Researcher: This site on a YybH family protein from Nocardiopsis mixes arginines, exposed aromatic rings and proline-bearing loops. How does an antibody Fv satisfy the charges while covering the greasy patches?

The target is: MTDPRPVTQWPGGDPAKDAARVAEVIAEREDAFNRGDADLFDRRFTADVVVVNAAGRRFEGWAEIHAYHAARLGSRPPGVHTRLTVLASAFPGPGTAVVHTSQLLTTPDGERTTLGTWTMAERDGEWWICSLQQTAVAPQG

The starting Fv is: VH: DVQLKQSGPGLVQPSQSLSITCTVSGFSIEKKGIHWVRQSPGKGLEWLGVIWTNGNTRYNAAFISRLTISKDNSKSQVFFKMNSLQANDTGIYYCGRLYSEVEESYWGQGTSVTVSS VL: DIQMTQTTSSLSASLGDRVTISCRASQDVFDLLNWYQQKPDGTVKLLIYYTDKLDSGVPSRFSGSGSGTDYSLTISNLEQEDIATYFCQQDLGVEVTFGGGTKLEIK

The predicted pose of the binder on its target:
């Protein structure tokens, strides 16, 4: 009665090393956000990245999302910061990652949590973000 | 239900100060910032400033020299004070929560202010 | 500062008409564009947020569209209760700005 369902993790490669590398990319984005550095924040996006934010807006390409991030980070009130936590990562094939995160955003108007699903690709020894989907966590009543 | 109830005078003499109290129910001003907006006759809405959850403020540069926003968390009240009113300050003054991303918007009923010469 | 322009300050239309109100931003606001209704008694309500999303309880005859710097509010099948002034508002910057308003009157 065993279900022969395959697992996500590709049997080749070095998943512990890859997990450490993708976590470094996410930590860099946390640091860049907290410093208000939009260039560093988007450094690891591919040219054709797709981002869907927590409000359901879709951005196509680095140029579009970067213009948005530069404007948003440049105009924010003091005391805005975030903590990104990696919940899980998996490597379904060579040079391919799916990463799940929880983001706590702290602002002068309060805190909110979003969940993130990141699709990442390795190119020439570097990990790049090719898709990022964010989902708002409904506020507790 | 969320409500923002405004109180304050409707008629003000030139050079006097305007004071409006915004009393909030249905949410905590310790968790949400409160904005102030006015509408002058024949003109659009003009953002005046905000008081954030931690009590810090930000003012429209055109008003910073004569505007003070403060609050009392224990009374759920936000206080608006603007000095040196002139005839062109006549209008309707609102407190409210403005929409921001996924947050809902709620406005007070407005305080009609006339500055007569 | 992000300037918001509504070139039409006043508009007259008949009951049942389709009306479109335009709003232009001085820079890309990334769809962070809201529409507010101010009734003659001074009451202000949010109608549309994030360009095209209706706030709770807003009749489906209201719709929003646009991108970049150019945005529109459309009222189909105009009703008497739609007599109001309509304002666009950008939500990109901390210092919020509004359009000059478009006063809608019914013939």
């Amino acid at each position: 009665m065993t279900d022969p369902r395959p697992v996500t993790q590709w049997p080749g490669g070095d998943p512990a090393k890859d997990a450490a590398r993708v976590a470094e990319v996410i930590a860099e984005r946390e640091d860049a956000f907290n410093r208000g550095d939009a260039d560093l924040f988007d450094r690891r996006f591919t040219a054709d990245v797709v981002v869907v934010n927590a409000a359901g807006r879709r951005f196509e390409g680095w140029a579009e999302i970067h213009a948005y991030h530069a404007a948003r980070l440049g105009s924010r009130p003091p005391g805005v910061h975030t903590r990104l936590t990696v919940l899980a990562s998996a490597f379904p094939g060579p040079g391919t990652a799916v990463v799940h995160t929880s983001q706590l955003l702290t602002t002068p108007d309060g805190e909110r949590t979003t969940l993130g699903t990141w699709t990442m690709a390795e190119r020439d020894g570097e990990w790049w973000i090719c898709s990022l989907q964010q989902t708002a966590v409904a506020p507790q009543g | 239900d969320v409500q923002l109830k405004q109180s304050g005078p409707g008629l003000v003499q030139p050079s006097q100060s305007l004071s409006i109290t915004c009393t909030v129910s249905g949410f905590s001003i310790e968790k949400k910032g409160i904005h102030w907006v006015r509408q002058s006759p024949g003109k659009g809405l003009e953002w005046l400033g905000v008081i954030w959850t931690n009590g810090n403020t930000r003012y429209n540069a055109a008003f910073i020299s004569r505007l003070t926003i403060s609050k009392d968390n224990s009374k759920s009240q936000v206080f608006f004070k603007m000095n040196s009113l002139q005839a062109n300050d006549t209008g309707i003054y609102y407190c409210g929560r403005l929409y921001s991303e996924v947050e809902e918007s709620y406005w007070g009923q407005g305080t009609s202010v006339t500055v007569s010469s | 500062d992000i300037q918001m322009t509504q070139t039409t300050s006043s508009l007259s239309a008949s009951l049942g008409d389709r009306v479109t109100i335009s709003c232009r931003a001085s820079q890309d606001v990334f769809d962070l564009l809201n529409w507010y209704q101010q009734k003659p008694d001074g009451t202000v309500k949010l109608l549309i947020y994030y360009t095209d999303k209706l706030d709770s309880g807003v009749p489906s005859r209201f719709s929003g569209s646009g991108s970049g710097t150019d945005y529109s509010l459309t009222i189909s099948n105009l009703e008497q209760e739609d007599i109001a002034t309509y304002f666009c508002q950008q939500d990109l910057g901390v210092e919020v700005t509004f359009g000059g308003g478009t006063k809608l009157e019914i013939k």

Modeller: All structures and outcomes here are computed, not measured. Numbering runs sequentially along each chain, not by an antibody scheme.

Researcher: What happens with heavy-chain V102H and light-chain F30Y/Y50F/L92Y?

Modeller: That candidate ranks far worse, with no reliable pose. In the template, light-chain Phe30 and Leu92 cover the target helix spanning Ala67 to Arg72, and light-chain Tyr50 hydrogen-bonds to target Asn53 and Arg57. Heavy-chain Val102 has no stable contact. No single substitution can be blamed.

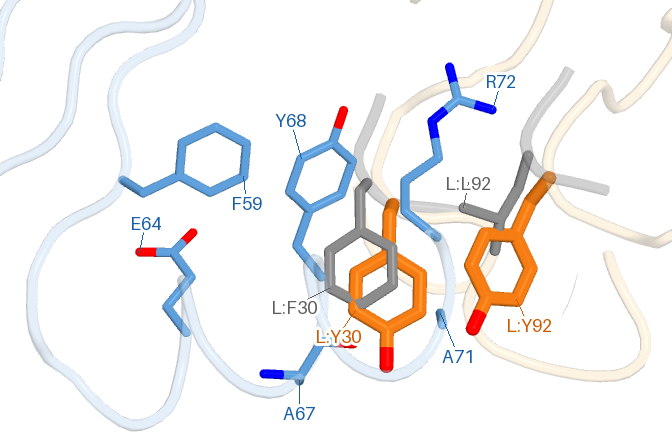
Light-chain L92Y/F30Y overlaid on the template's pose near target Tyr68 and Ala71, with old side chains gray, new ones orange and target residues blue. These views use one predicted model apiece and draw its polar contacts as dashes; some don't hold up in repeat predictions, and the text doesn't count them.

Researcher: And light-chain L92Y with just heavy-chain V102I?

Modeller: It also ranks far worse, and its placement is uncertain. Leu92, in CDR-L3, fits against target Ala71 and Arg72 while its backbone forms hydrogen bonds, so a tyrosine may be too bulky there.

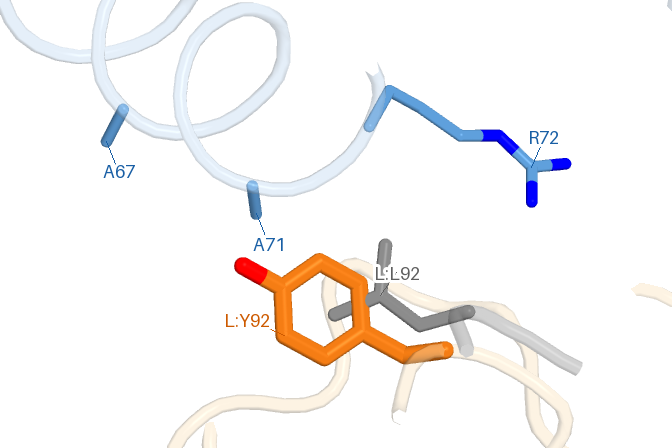
Light-chain L92Y overlaid on the template's pose beside target Ala67, Ala71 and Arg72.

Researcher: What about heavy-chain E101D/V102I, in CDR-H3?

Modeller: The ranking is essentially unchanged, so the template stays. Glu101 forms salt bridges with target Arg72 and Arg112, whereas the shorter aspartate reaches only Arg112. Ile102 makes no lasting contact. Its apparent harmlessness points to L92Y as the previous candidate's problem.

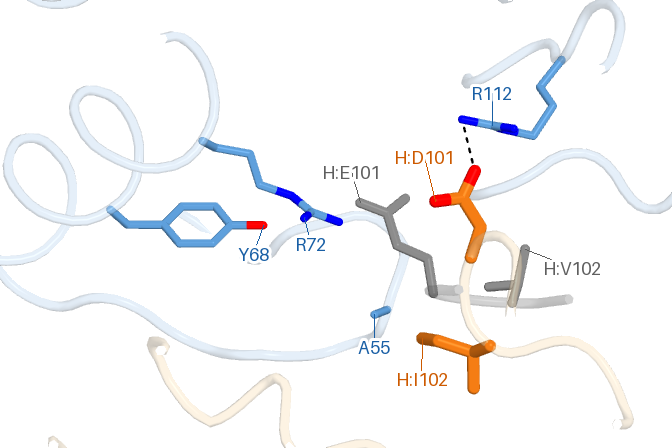
Heavy-chain E101D/V102I with target Arg72 and Arg112.

Researcher: How does heavy-chain W52R/T53E fare, in CDR-H2?

Modeller: The calculation strongly disfavors it and settles on no pose. Trp52 lies against target Pro77 and Pro108, and Thr53 hydrogen-bonds to the Pro108 backbone. Charged side chains probably suit those proline rings poorly, and the glutamate may repel target Asp109.

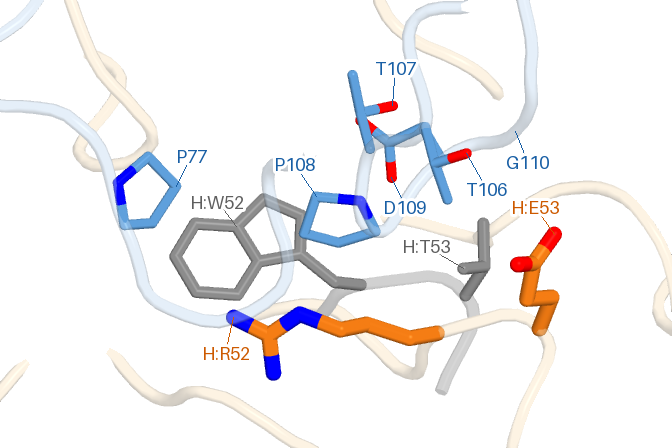
Heavy-chain W52R/T53E with target Pro77, Pro108 and Asp109.

Researcher: What does light-chain L32F/G93I do?

Modeller: It ranks better and becomes the template. In CDR-L1, Phe32 keeps the leucine's contact with target Arg72 and adds Tyr68. In CDR-L3, Ile93 rests on target Ser75, which glycine only grazed. The pose shifts: heavy-chain Asn56 meets target Pro78, heavy-chain Arg58 bonds to the target's Arg76 backbone, and light-chain Phe30 reaches target Phe59. Light-chain Tyr50 loses its hydrogen bonds and heavy-chain Thr53 its backbone-to-backbone bond, but broader packing seems to outweigh that.

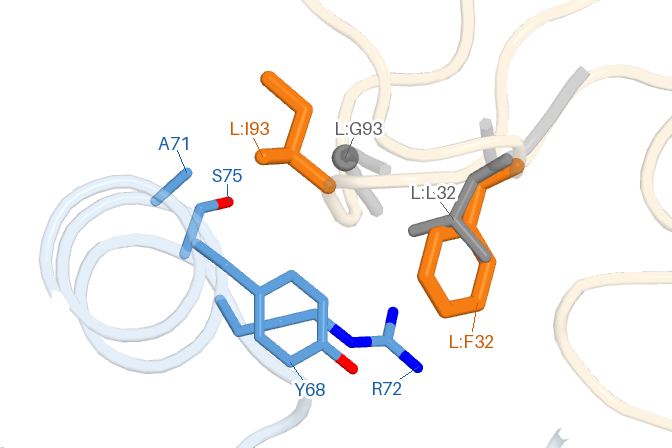
Light-chain L32F/G93I with target Tyr68, Arg72 and Ser75.

Researcher: How about heavy-chain K31H with light-chain L92V?

Modeller: This pair underperforms badly in silico, without a dependable pose. Lys31, in CDR-H1, only brushes target Asp109, while Leu92 now touches target Tyr68, Ala71 and Arg72. The shorter valine is the likelier culprit, since it may leave that space underfilled.

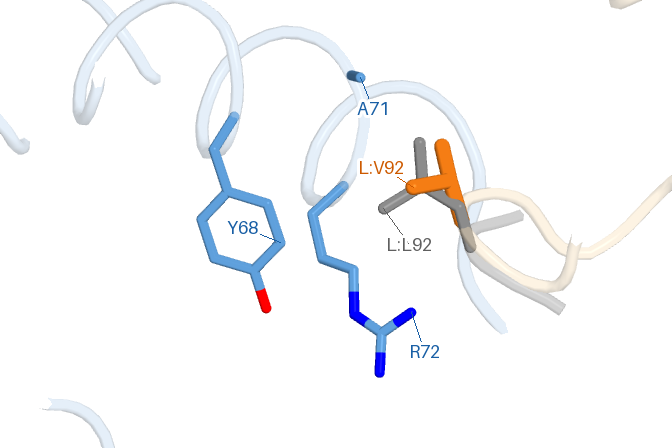
Light-chain L92V with target Tyr68, Ala71 and Arg72.

Researcher: And heavy-chain W52F/N56L with light-chain V94S/E95Q?

Modeller: It ranks far worse, although many contacts survive. Phe52 and Leu56 touch the same target prolines as their predecessors. Ser94 hydrogen-bonds to target Ser75 but gives up valine's packing on Arg76, and Gln95 loses glutamate's bond to Ser75. Light-chain Leu92 also stops packing on target Arg72. Thinner packing may contribute, but the contacts hardly explain so large a drop.

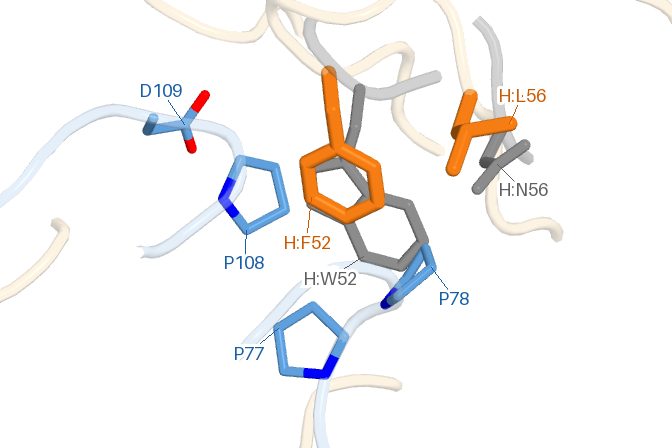
Heavy-chain W52F/N56L with target Pro77, Pro78 and Pro108.

Researcher: What comes of light-chain F30L/L92E?

Modeller: It is heavily disfavored by the calculation, and no convincing pose emerges. Phe30, in CDR-L1, contacts target Arg57, Phe59, Ala67 and Tyr68, a patch that leucine would cover less fully. Glu92 would put a charge against target Tyr68 and Ala71, which could be costly even with Arg72 nearby.

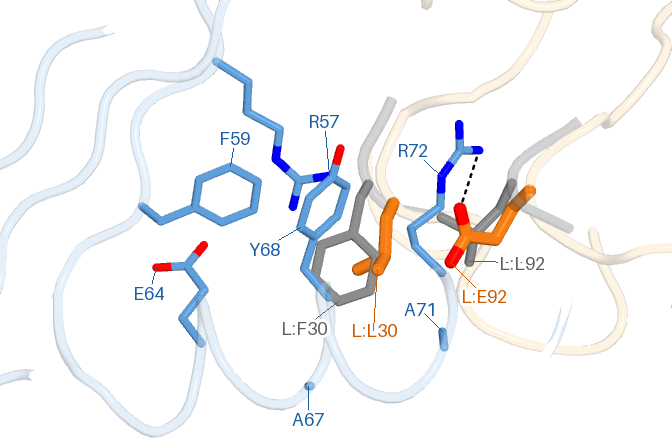
Light-chain F30L/L92E with target Phe59, Tyr68, Ala71 and Arg72.

Researcher: What about heavy-chain G33S/T53N/V102I/E103P?

Modeller: That candidate outperforms the template in silico and replaces it. Ser33, in CDR-H1, keeps glycine's backbone bond to target Asp109 and adds one from its hydroxyl. Asn53 retains the bond to the target's Pro108 backbone but no longer packs on Asp109, which Ile102 now touches. Pro103 makes no stable contact.

Elsewhere on the heavy chain, Lys32 bonds to the target's Asp109 backbone, and Arg97 and Glu101 gain salt bridges to target Asp109 and Arg72, respectively. Heavy-chain Arg58 loses its bond to target Arg76, and light-chain Leu92 its packing on Arg72. Better partners for Asp109 plausibly explain the gain, but the credit belongs to the set.

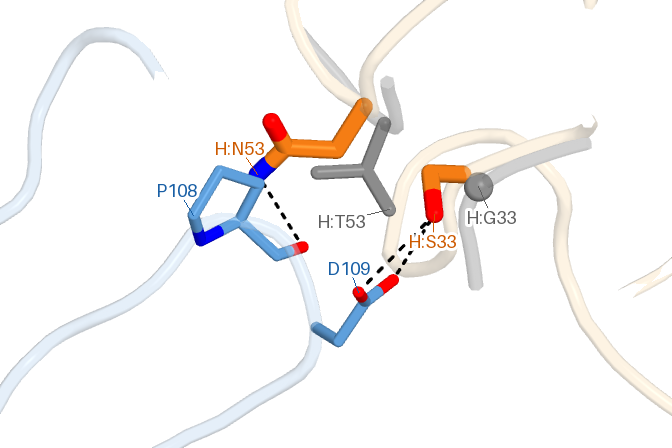
Heavy-chain T53N/G33S with target Pro108 and Asp109.

Researcher: How does heavy-chain K31F/W52M do?

Modeller: It ranks far worse and cannot be placed with confidence. Lys31 only skims the target's Asp109 loop, whereas Trp52 spans target Pro77, Pro78 and Pro108. Flexible methionine probably cannot replace a broad, flat ring against prolines.

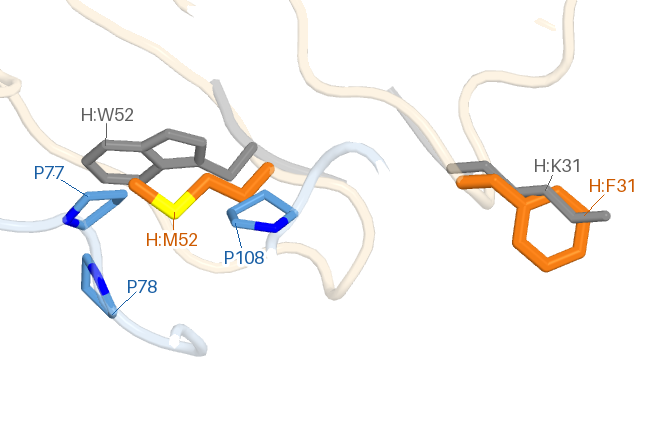
Heavy-chain K31F/W52M with target Pro77, Pro78 and Pro108.

Researcher: And heavy-chain W52V/N53M with light-chain F30I/V94H?

Modeller: The calculation strongly disfavors this too, leaving the pose unresolved. The rings of Trp52 and Phe30 disappear, along with the Asn53 amide that bonds to target Pro108 and the valine packed against target Arg76 and Pro77. Any of these could matter.

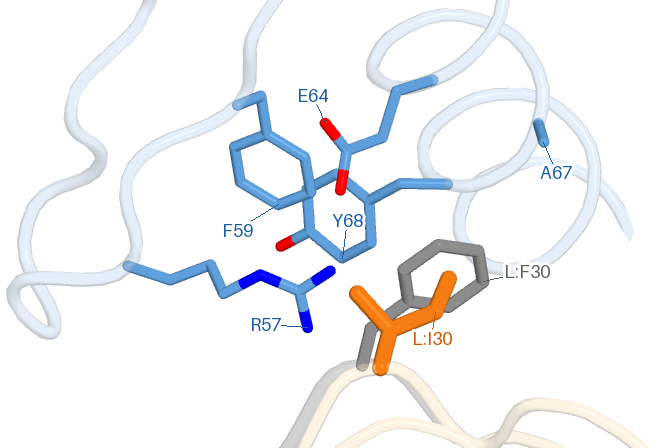
Light-chain F30I overlaid on the template's pose near target Phe59, Ala67 and Tyr68.

Researcher: What happens with heavy-chain K32Y/N56V and light-chain D31E/V94Y?

Modeller: It ranks worse. Glu31 preserves aspartate's salt bridge to target Arg57, and Tyr94 still packs on target Arg76 and Pro77, but Val56 scarcely reaches target Pro78. Tyr32 loses lysine's bond to target Asp109, and the heavy-chain Arg97 salt bridge goes too. Light-chain positions 94 and 95 stop bonding to target Ser75. These polar losses may explain the decline.

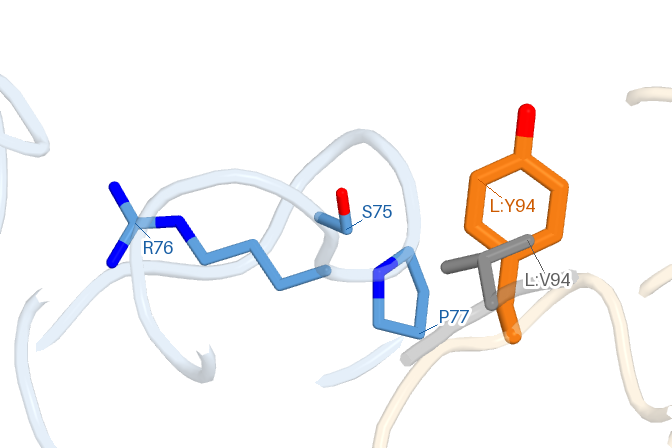
Light-chain V94Y with target Ser75, Arg76 and Pro77.

Researcher: How about heavy-chain N54L with light-chain Y50V?

Modeller: It ranks about level with the template, which is kept. Asn54, in CDR-H2, only grazes target Pro78, and leucine makes no stable contact. Tyr50, in CDR-L2, rests on target Ala55, which valine just brushes. Both positions look peripheral in this pose.

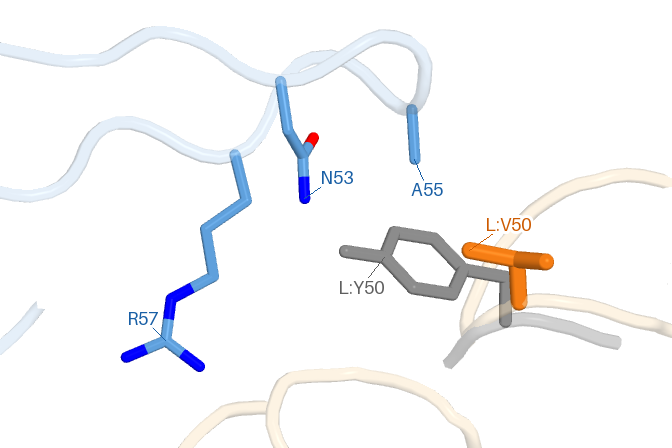
Light-chain Y50V with target Asn53, Ala55 and Arg57.

Researcher: And heavy-chain K32R/N53L/E101D with light-chain D28S?

Modeller: In silico, it underperforms by a wide margin. Arg32 and Leu53 lose the hydrogen bonds to the target backbone at Asp109 and Pro108, and heavy-chain Arg97 loses its salt bridge. Asp101 keeps target Arg112 but not Arg72 or Thr107. Ser28 gives up only a glancing contact with target Arg57. Since E101D was tolerated earlier, the losses around Asp109 may matter more.

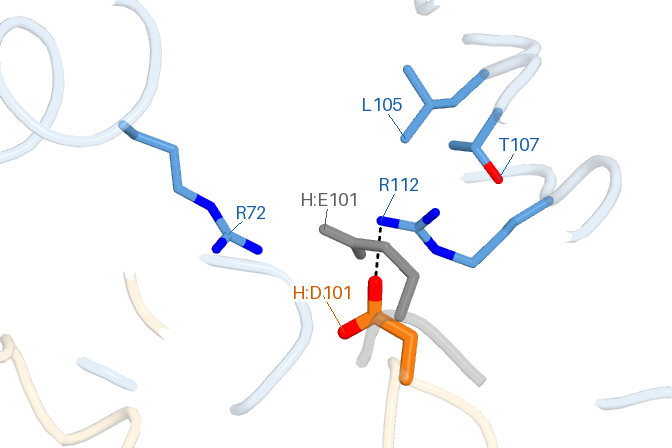
Heavy-chain E101D with target Arg72, Thr107 and Arg112.

Researcher: What about heavy-chain S33N/R58A with light-chain F30Y/I93P?

Modeller: That ranks far worse, with no trustworthy pose. Asn33 may crowd target Asp109 where serine fits, and Tyr30 brings a hydroxyl to a largely nonpolar patch. Pro93 replaces the isoleucine on target Ser75 and could distort CDR-L3. Arg58 was barely engaged. The causes cannot be separated.

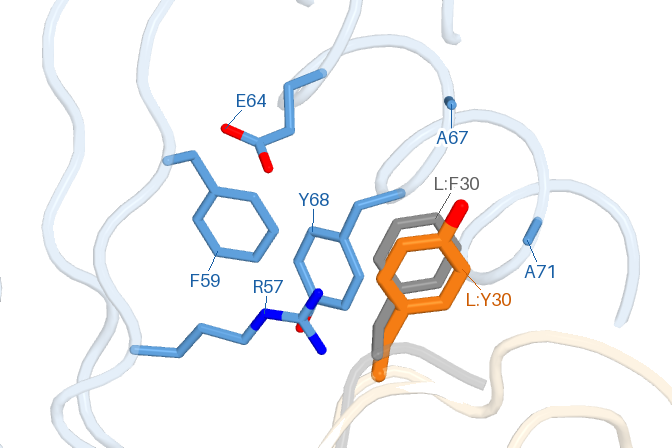
Light-chain F30Y with target Phe59, Ala67 and Tyr68.

Researcher: Which design comes out best overall?

Modeller: The one carrying light-chain L32F/G93I and heavy-chain G33S/T53N/V102I/E103P. It ranks far better than the start, and its predicted interface is moderately confident.

Its sequence is: VH: DVQLKQSGPGLVQPSQSLSITCTVSGFSIEKKSIHWVRQSPGKGLEWLGVIWNNGNTRYNAAFISRLTISKDNSKSQVFFKMNSLQANDTGIYYCGRLYSEIPESYWGQGTSVTVSS VL: DIQMTQTTSSLSASLGDRVTISCRASQDVFDFLNWYQQKPDGTVKLLIYYTDKLDSGVPSRFSGSGSGTDYSLTISNLEQEDIATYFCQQDLIVEVTFGGGTKLEIK

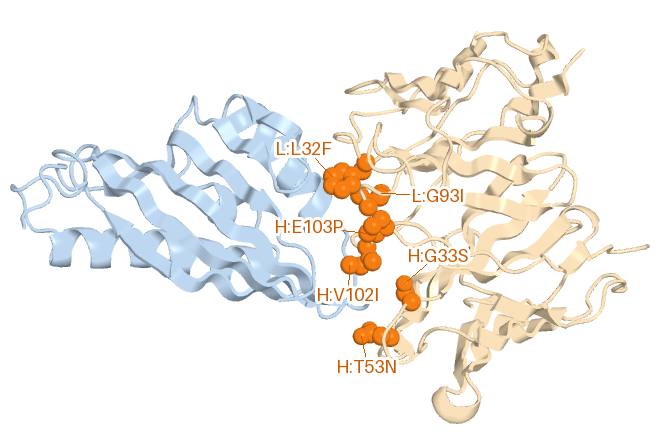
The final complex, with the target pale blue, the binder pale orange and side chains that differ from the start as orange spheres.

Researcher: So what does this target want from a binder?

Modeller: The predictions favor nonpolar packing on its helix and prolines: phenylalanines at light-chain 30 and 32 around target Tyr68, leucine at light-chain 92 against Ala71, and tryptophan at heavy-chain 52 across the proline rings. Light-chain Ile93 and Val94 cover the target's Ser75 loop.

They also favor hydrogen-bond donors and positive charge around target Pro108 and Asp109, supplied by heavy-chain Lys32, Ser33, Asn53 and Arg97. Acids at heavy-chain 101 and light-chain 31 meet the target's arginines, while heavy-chain 54 and light-chain 50 appear tolerant.

The calculation argues against replacing light-chain Phe30 or Leu92 or heavy-chain Trp52, or stripping Asp109 of its partners, though those changes always came with other substitutions.